# Side chains that suit a GGDEF domain: changing a minibinder step by step

The target is a GGDEF domain-containing protein from unclassified Caudoviricetes, possibly just one domain of it: MKKLTREELIELVKELSIDWTGAYNRNYKIDLEEYEIVYIDLNDLKEFNDKLGHLEGDVYIQYTVNLIKAHLHPEKDILIRWGGDEFVVISDIAYNLCNTLNIYPELSCGYGKGKTIEEAIVQADSMMYKNKKSKKLRYSKED

The starting design is a 74-residue minibinder: MSEEELEELLKRLDKELEERLEEYIRALKKALDDGLSKEEKRRYFAEYRRAGERFYRSLKRFQRIKEEEEEAKQ

The two are predicted to dock like this:
């Protein structure tokens, strides 16, 4: 077994903080005085998995992560996969990003602030849930 | 471009954006239809992603012109 140098070990720890989607995972450490965030839930992931299979569900996740990233500043904004179908964006323009990202049919978004990411999520949750319900009604209507 | 010209362009872009969103939603629903063959699933999922790309480009253009209009109003 090859032993890692200190630099290789540091790089491996950084890579282990990045999910297969390219988003950071919850193990990513960040130290801010206050967090402004977009809390994001992926709509229809269960339906994609159930109807198309888990491989196509994974393609859907990757597609939606790429869609979110296309609206982010690559150096200033941080994308974290918080759960299987949940994401957090940390951004100094989080309120505007929330409104922009919430336009997409795949995404239900809420804005929040807090001293921790978890506190910010609690604040964001009701807006995210309201937007999720609104999209369910809108997209279930017949033409 | 004048403030009035920007407002008129935004009206046209807003209509385009609505049309693109409807196309995007239809493509998503089609990709999630029951009874699709394996080849139809692959094809409709690809069509869905292309519709998303068209919507994304329209949204980015709308946002850019909206920013220009807001700057012109200062």
């Amino acid at each position: 077994m090859k032993k890692l140098t200190r630099e290789e070990l540091i790089e491996l720890v950084k890579e282990l903080s990045i999910d297969w989607t390219g988003a950071y995972n919850r193990n990513y450490k960040i130290d801010l005085e206050e967090y402004e965030i977009v809390y994001i839930d992926l709509n229809d992931l269960k339906e994609f998995n159930d109807k198309l299979g888990h491989l196509e569900g994974d393609v859907y996740i990757q597609y939606t992560v790429n869609l979110i990233k296309a609206h982010l500043h690559p150096e200033k904004d941080i994308l974290i996969r918080w759960g299987g179908d949940e994401f957090v964006v940390i951004s100094d323009i989080a309120y505007n990003l929330c409104n922009t990202l919430n336009i997409y049919p795949e995404l239900s978004c809420g804005y929040g602030k807090g001293k921790t990411i978890e506190e910010a999520i609690v604040q964001a949750d009701s807006m995210m849930y309201k937007n999720k319900k609104s999209k369910k009604l809108r997209y279930s209507k017949e033409d | 471009m004048s403030e009035e010209e920007l407002e008129e362009l935004l009206k046209r872009l807003d209509k385009e954006l609505e049309e693109r969103l409807e196309e995007y939603i239809r493509a998503l629903k089609k990709a999630l239809d029951d009874g699709l063959s394996k080849e139809e699933k692959r094809r409709y999922f690809a069509e869905y992603r292309r519709a998303g790309e068209r919507f994304y480009r329209s949204l980015k253009r709308f946002q850019r012109i909206k920013e220009e209009e807001e700057e012109a109003k200062q």

The target site spans the helical residues from Glu47 to His71, along with Thr100, Ile103, Tyr139 and loop residues such as Tyr104, Pro105 and Glu106. The binder meets it with two helices and their connecting loop. All structures and binding outcomes here are predictions, with no measured affinities behind them. Each mutant is made from, and compared with, the current lead, which is initially the starting design.

## 1. How does p.Phe45Asn affect complex formation with the target?

Complex formation is predicted to be strongly disfavoured. The binder's Phe45, in helix 2, rests against target Phe48, Val59 and Tyr60, whereas the mutant cannot be placed reliably on the target. A small polar amide is probably a poor substitute for a ring in this hydrophobic patch.

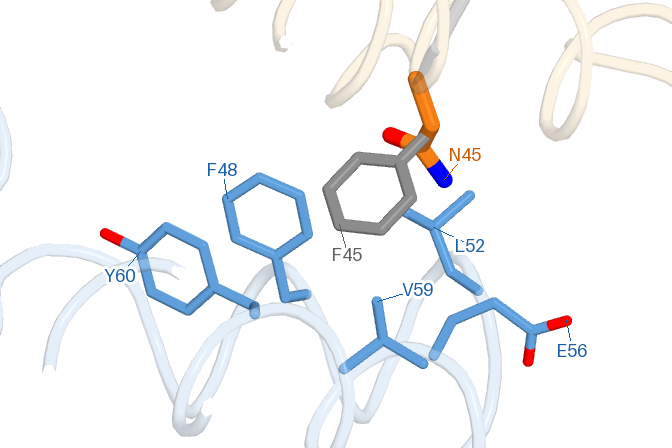
The change p.Phe45Asn, laid onto the earlier pose by target Phe48, Val59 and Tyr60, with the old side chain gray, the new one orange and target residues blue. Throughout, dashed lines are the polar contacts of just the one model drawn; the text goes by what most predictions agree on, which may be fewer bonds.

## 2. Is binding increased, decreased or unchanged by p.Tyr24Phe + p.Leu59Gln?

Predicted binding is greatly decreased, and no dependable complex emerges. In the current lead, Tyr24 of helix 1 hydrogen-bonds to target Tyr63 and Glu106, while Leu59 of helix 2 leans on target Tyr104. One change removes a bonding hydroxyl and the other makes a nonpolar contact polar, so either could be responsible.

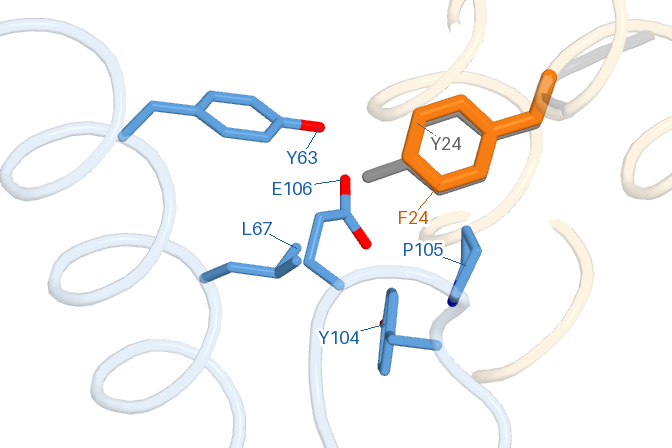
The change p.Tyr24Phe, laid onto the earlier pose near target Tyr63, Tyr104 and Glu106.

## 3. Is p.Lys29Asn expected to increase affinity?

Yes, an increase is expected, and this mutant becomes the current lead. The binder's Lys29, in helix 1, lies against target Tyr139 and hydrogen-bonds to its backbone. The shorter asparagine only grazes that residue, and binder Tyr48 stops packing against target Glu106. These losses do not explain the gain.

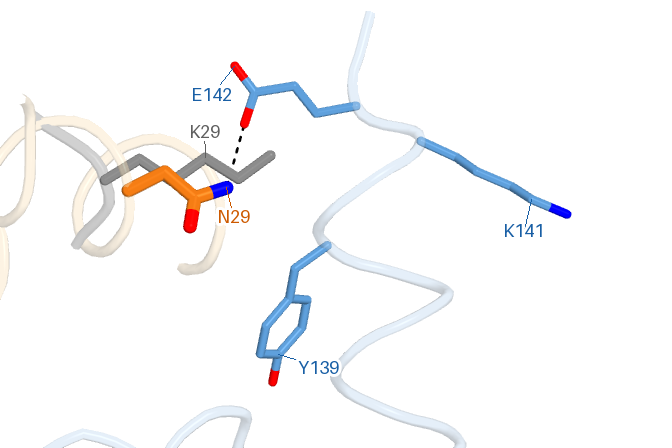
The change p.Lys29Asn beside target Tyr139, Lys141 and Glu142.

## 4. Is binding stronger or weaker with p.Tyr56Trp?

Much weaker, by prediction. The binder's Tyr56, in helix 2, sits against target Ala70 and His71. With tryptophan the binding arrangement becomes uncertain, perhaps because the larger double ring does not fit there.

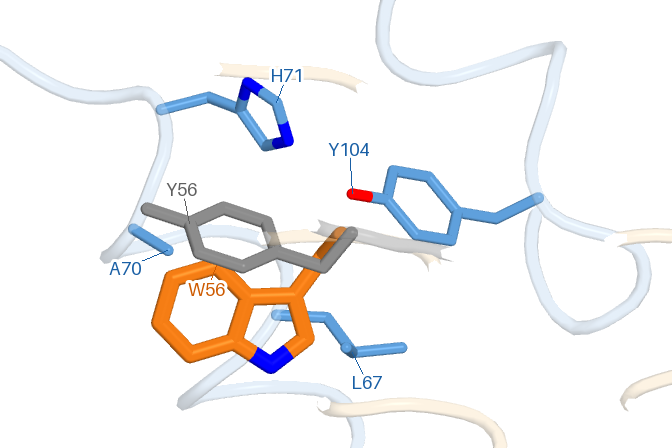
The change p.Tyr56Trp near target Leu67, Ala70 and His71.

## 5. What does p.Tyr56Asn do to complex formation?

Complex formation is predicted to be heavily disfavoured, again without a trustworthy placement. Asparagine probably cannot cover target Ala70 and His71 as tyrosine does. Since both a larger and a smaller residue fare badly, the position seems to need a particular shape.

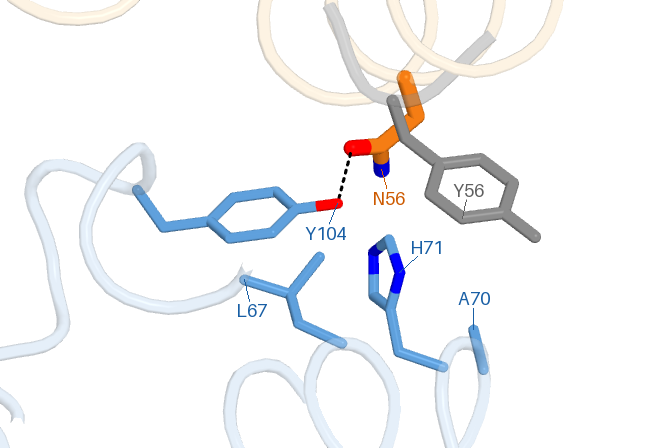
The change p.Tyr56Asn near target Ala70, His71 and Tyr104.

## 6. Does p.Gln63Gly raise binding, lower it or leave it unchanged?

It sharply lowers predicted binding, leaving no convincing complex. The binder's Gln63, in helix 2, hydrogen-bonds to target Thr100. Glycine has no side chain to make that bond, and its flexibility may also loosen the helix.

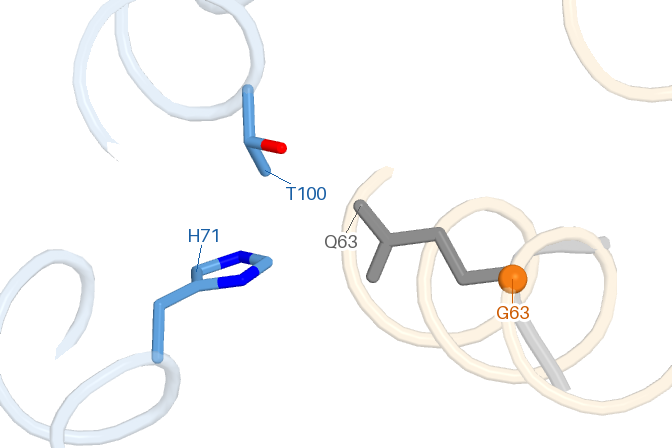
The change p.Gln63Gly, laid onto the earlier pose by target His71 and Thr100.

## 7. Should p.Leu59Gln be expected to improve affinity?

No; a large decrease is expected. The binder's Leu59 nestles against target His71 and Tyr104, while the glutamine mutant finds no reliable position, suggesting that this spot wants a nonpolar side chain. This change alone could account for mutant 2, so the effect of p.Tyr24Phe remains unknown.

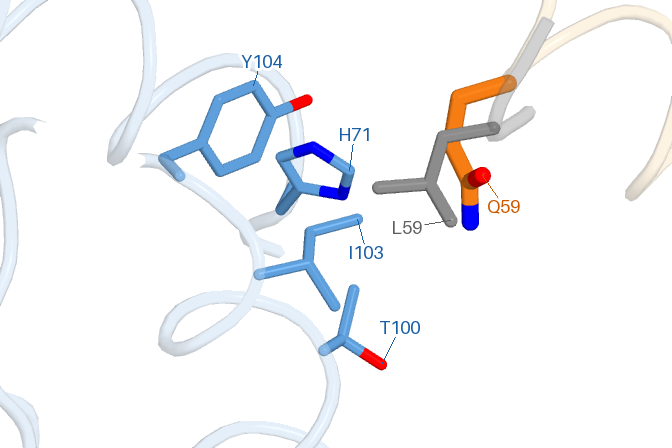
The change p.Leu59Gln among target His71, Ile103 and Tyr104.

## 8. Which word fits the binding of p.Lys41Arg, stronger or weaker?

Stronger, in the prediction, so it becomes the current lead. The binder's Lys41, in helix 2, hydrogen-bonds to the backbone of target Lys51 and touches target Leu52. Arginine loses that bond but lies against both residues. The extra packing may outweigh having its positive charge near target Lys51.

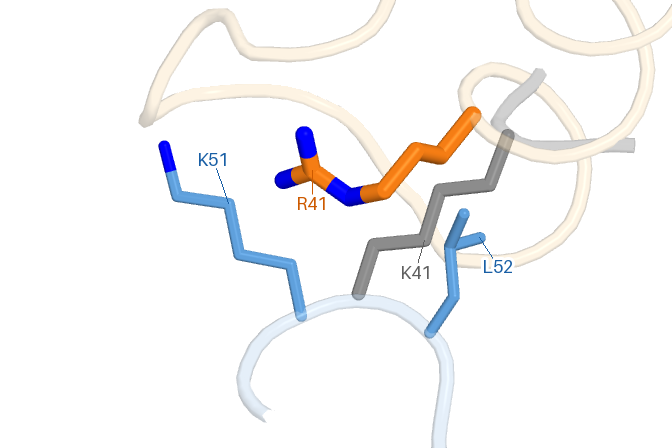
The change p.Lys41Arg beside target Lys51 and Leu52.

## 9. How does complex formation respond to p.Ile25Val?

It is predicted to be essentially unaffected, and the current lead stays. At this helix 1 position, isoleucine and valine both contact target Pro105 and Tyr139. Isoleucine's extra carbon appears to add little.

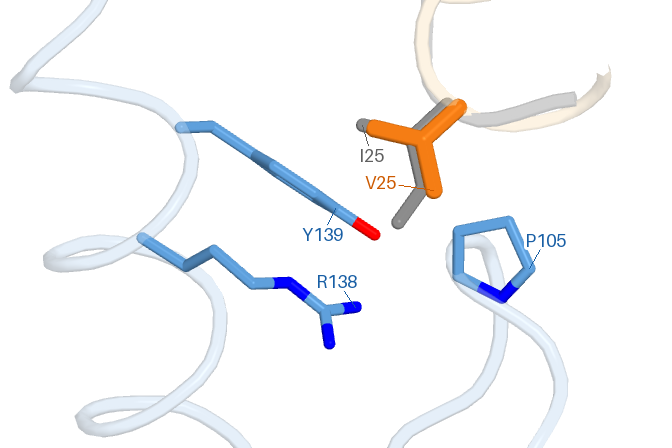
The change p.Ile25Val near target Pro105 and Tyr139.

## 10. Is binding increased, decreased or unchanged by p.Gln63Glu?

Predicted binding is decreased. The hydrogen bond to target Thr100 gives way to a faint contact, and binder Tyr24 no longer packs against target Glu106. Glutamate matches glutamine in size but is charged and cannot donate a hydrogen bond. Together with the glycine result, this suggests that the amide matters.

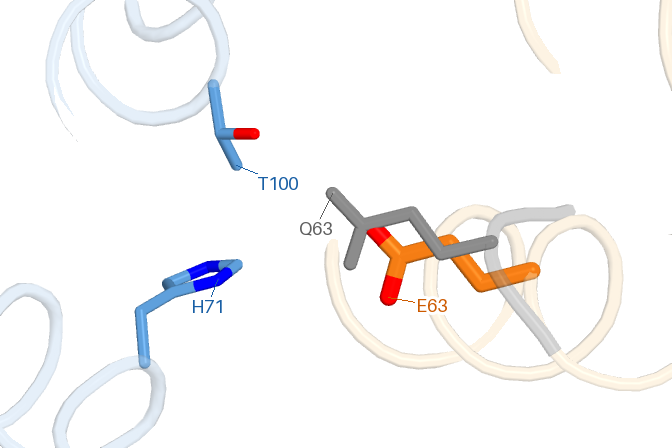
The change p.Gln63Glu next to target His71 and Thr100.

## 11. Is p.Leu59Val + p.Gln63Glu expected to increase affinity?

No; a large decrease is expected. Valine trades leucine's contacts with target His71 and Tyr104 for one with target Ile103, and glutamate again misses the bond to target Thr100. Binder Tyr24 and Leu28 also lose packing against target Tyr104 and Pro105, respectively. The pair fares worse than glutamate alone, but that does not show how valine behaves when Gln63 is intact.

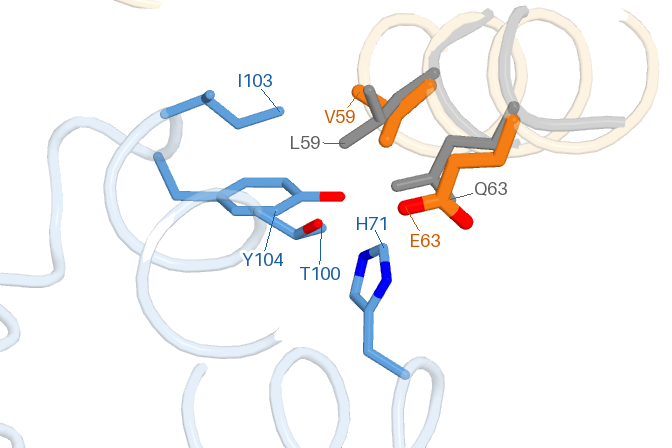
The changes p.Leu59Val + p.Gln63Glu among target His71, Thr100, Ile103 and Tyr104.

## 12. Is binding stronger or weaker with p.Leu28Val + p.Lys60Arg?

Far weaker, as modelled. The binder's Leu28, in helix 1, contacts target Phe48 and Pro105, whereas valine only skims the proline. In helix 2, Lys60 hardly reaches the target, and arginine gains a hydrogen bond to target His71. Lost hydrophobic packing is a plausible cause, though neither change is tested alone.

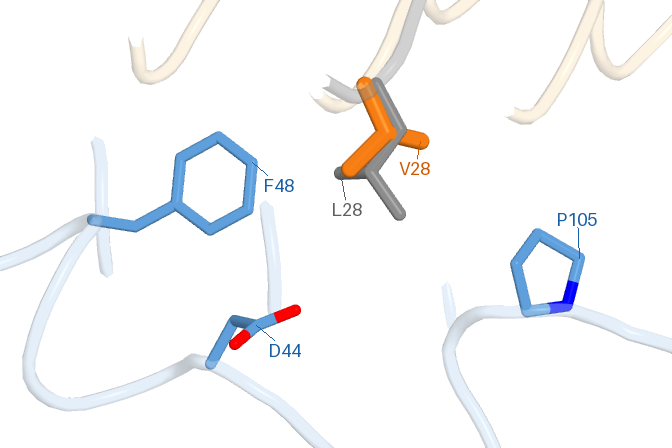
The change p.Leu28Val near target Asp44, Phe48 and Pro105.

## 13. How does p.Leu21Phe affect complex formation?

Complex formation is predicted to stay about the same, so the change is not kept. The binder's Leu21, in helix 1, brushes target Ile103 and Pro105, while phenylalanine reaches target Tyr139. Gains and losses elsewhere may cancel: binder Tyr56, for example, exchanges target His71 for Tyr104, which binder Tyr24 gives up.

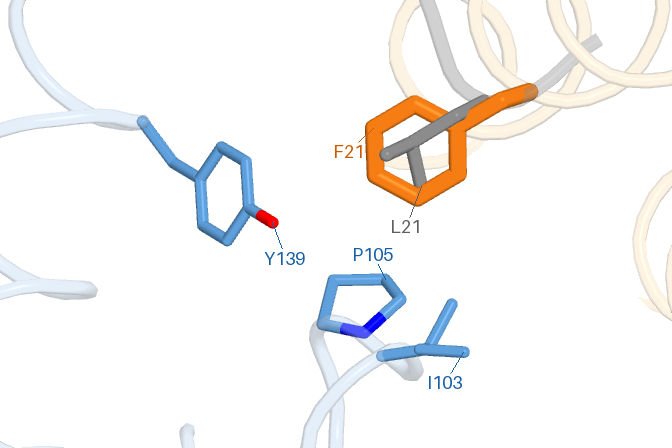
The change p.Leu21Phe near target Ile103, Pro105 and Tyr139.

## 14. Does p.Tyr56Arg raise binding, lower it or leave it unchanged?

It lowers predicted binding greatly. Arginine hydrogen-bonds to target Tyr63 and touches target Tyr104, but gives up tyrosine's packing against target Ala70 and His71. As with tryptophan and asparagine, the likely problem is a failure to reproduce tyrosine's fit.

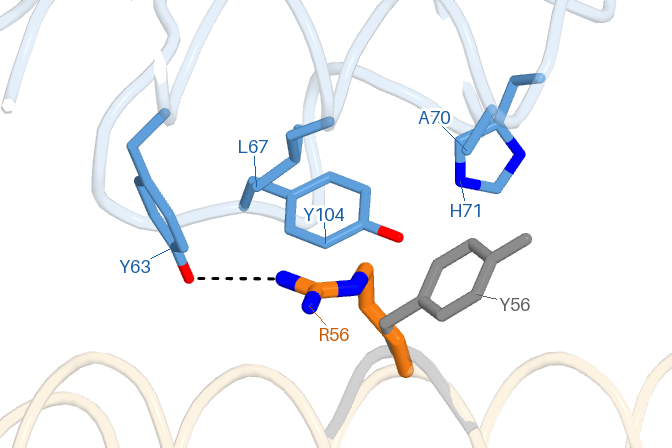
The change p.Tyr56Arg among target Tyr63, Ala70, His71 and Tyr104.

## 15. Should p.Ile25Met + p.Tyr48Arg be expected to improve affinity?

No; a steep drop is expected, with no well-defined complex. The binder's Ile25 contacts target Pro105 and Tyr139, and its Tyr48, in helix 2, lies against target Tyr60 and Tyr63 while hydrogen-bonding to target Glu106. Replacing that ring with a flexible, charged chain looks the more disruptive change, but methionine may contribute.

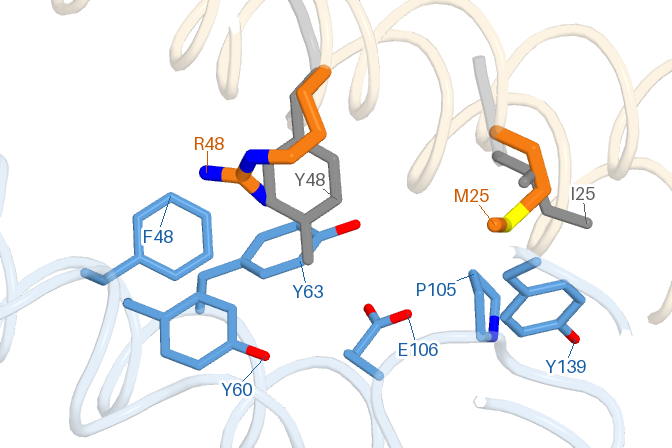
The changes p.Ile25Met + p.Tyr48Arg, laid onto the earlier pose by target Tyr60, Tyr63, Pro105 and Tyr139.

## 16. Which word fits the binding of p.Leu36Tyr + p.Leu59Val, stronger or weaker?

Stronger, by prediction, and both changes enter the current lead. Binder position 36, in the loop, has no lasting target contact with either residue. Valine again shifts from target His71 and Tyr104 to Ile103, this time with binder Gln63 present.

Around the loop, binder Asp34 and Lys38 gain packing against target Lys51 and Leu52, respectively. Binder Arg41 leaves target Leu52, bonds to the backbone of target Lys51 and escapes the close like-charge pairing. Tyrosine may reshape the loop indirectly, but neither change can be credited alone.

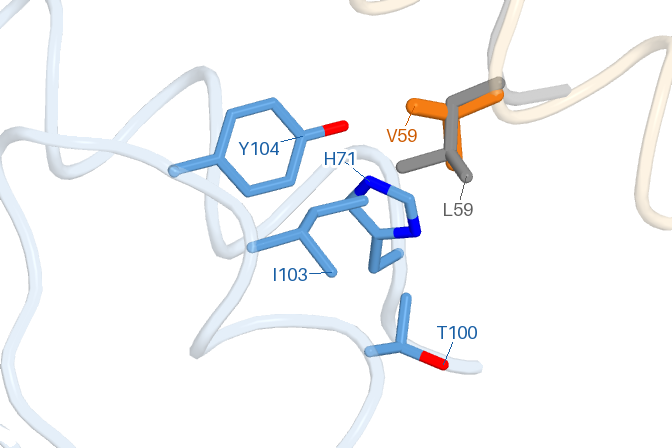
The change p.Leu59Val among target His71, Ile103 and Tyr104.

## 17. What does p.Arg49Glu do to complex formation?

Complex formation is predicted to be strongly disfavoured. The binder's Arg49, in helix 2, stretches across target Val59 and Tyr63, while glutamate keeps only the tyrosine contact. Binder Phe45 also loses touch with target Glu56. Shorter reach and a negative charge facing an acidic target surface may both hurt.

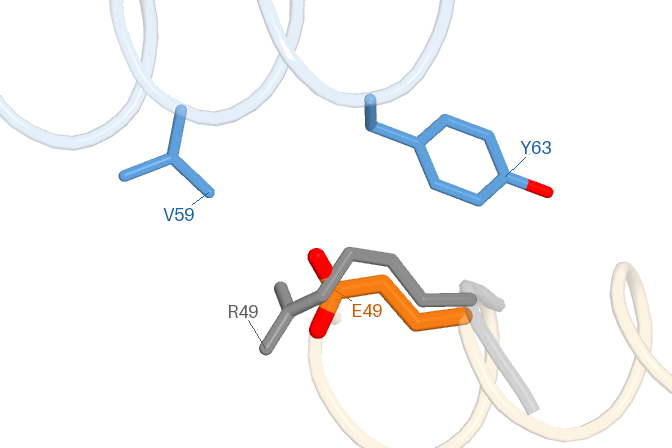
The change p.Arg49Glu beside target Val59 and Tyr63.

## 18. Is binding increased, decreased or unchanged by p.Tyr48Phe + p.Glu53Leu?

Predicted binding is increased, and both changes are kept. Phenylalanine preserves the contacts with target Tyr60 and Tyr63, and packs against target Glu106 instead of hydrogen-bonding to it. Binder position 53, also in helix 2, only grazes target Tyr63 before and after. The hydroxyl seems dispensable here, though the source of the gain is unresolved.

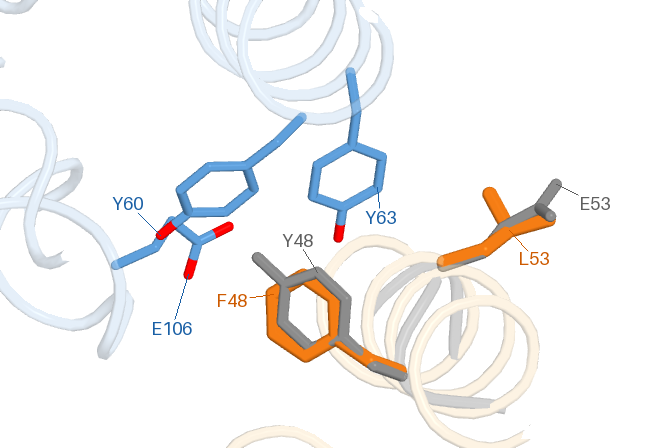
The changes p.Tyr48Phe + p.Glu53Leu near target Tyr60, Tyr63 and Glu106.

## Which design comes out best?

Mutant 18 does, carrying p.Lys29Asn + p.Leu36Tyr + p.Lys41Arg + p.Tyr48Phe + p.Glu53Leu + p.Leu59Val. It is predicted to bind far better than the starting design, with a confidently modelled interface.

Its sequence is: MSEEELEELLKRLDKELEERLEEYIRALNKALDDGYSKEERRRYFAEFRRAGLRFYRSVKRFQRIKEEEEEAKQ

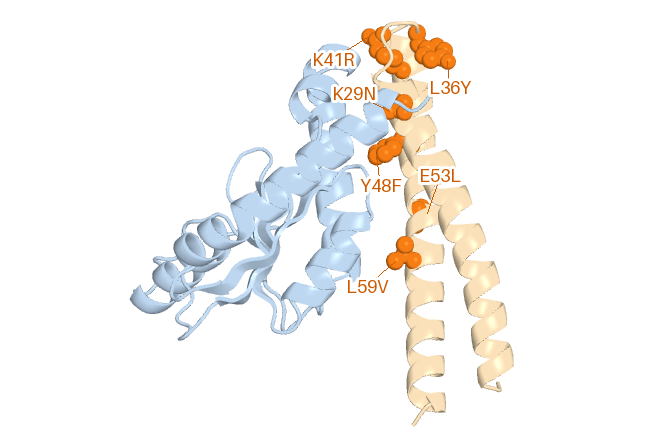
The final complex, with the target pale blue, the binder pale orange and side chains that differ from the start as orange spheres.

## What does this target want from a binder?

The predictions favour a row of rings on helix 2: Phe45 against target Phe48, Val59 and Tyr60, an aromatic residue at 48 against target Tyr60 and Tyr63, and Tyr56 against target Ala70 and His71. They also favour a long Arg49, a nonpolar residue at 59 and the Gln63 amide bonded to target Thr100. Asparagine at binder position 29 and arginine at 41 are each preferred to lysine.

On helix 1, the modelled interface retains Tyr24, bonded to target Tyr63 and Glu106, and Leu28 against target Phe48, although neither is tested alone. Binder positions 21 and 25 tolerate the modest hydrophobic swaps tried.

The predictions argue against asparagine at binder position 45, glutamate at 49, tryptophan, asparagine or arginine at 56, glutamine at 59, and glycine or glutamate at 63. They also caution against trading a good fit for a new hydrogen bond.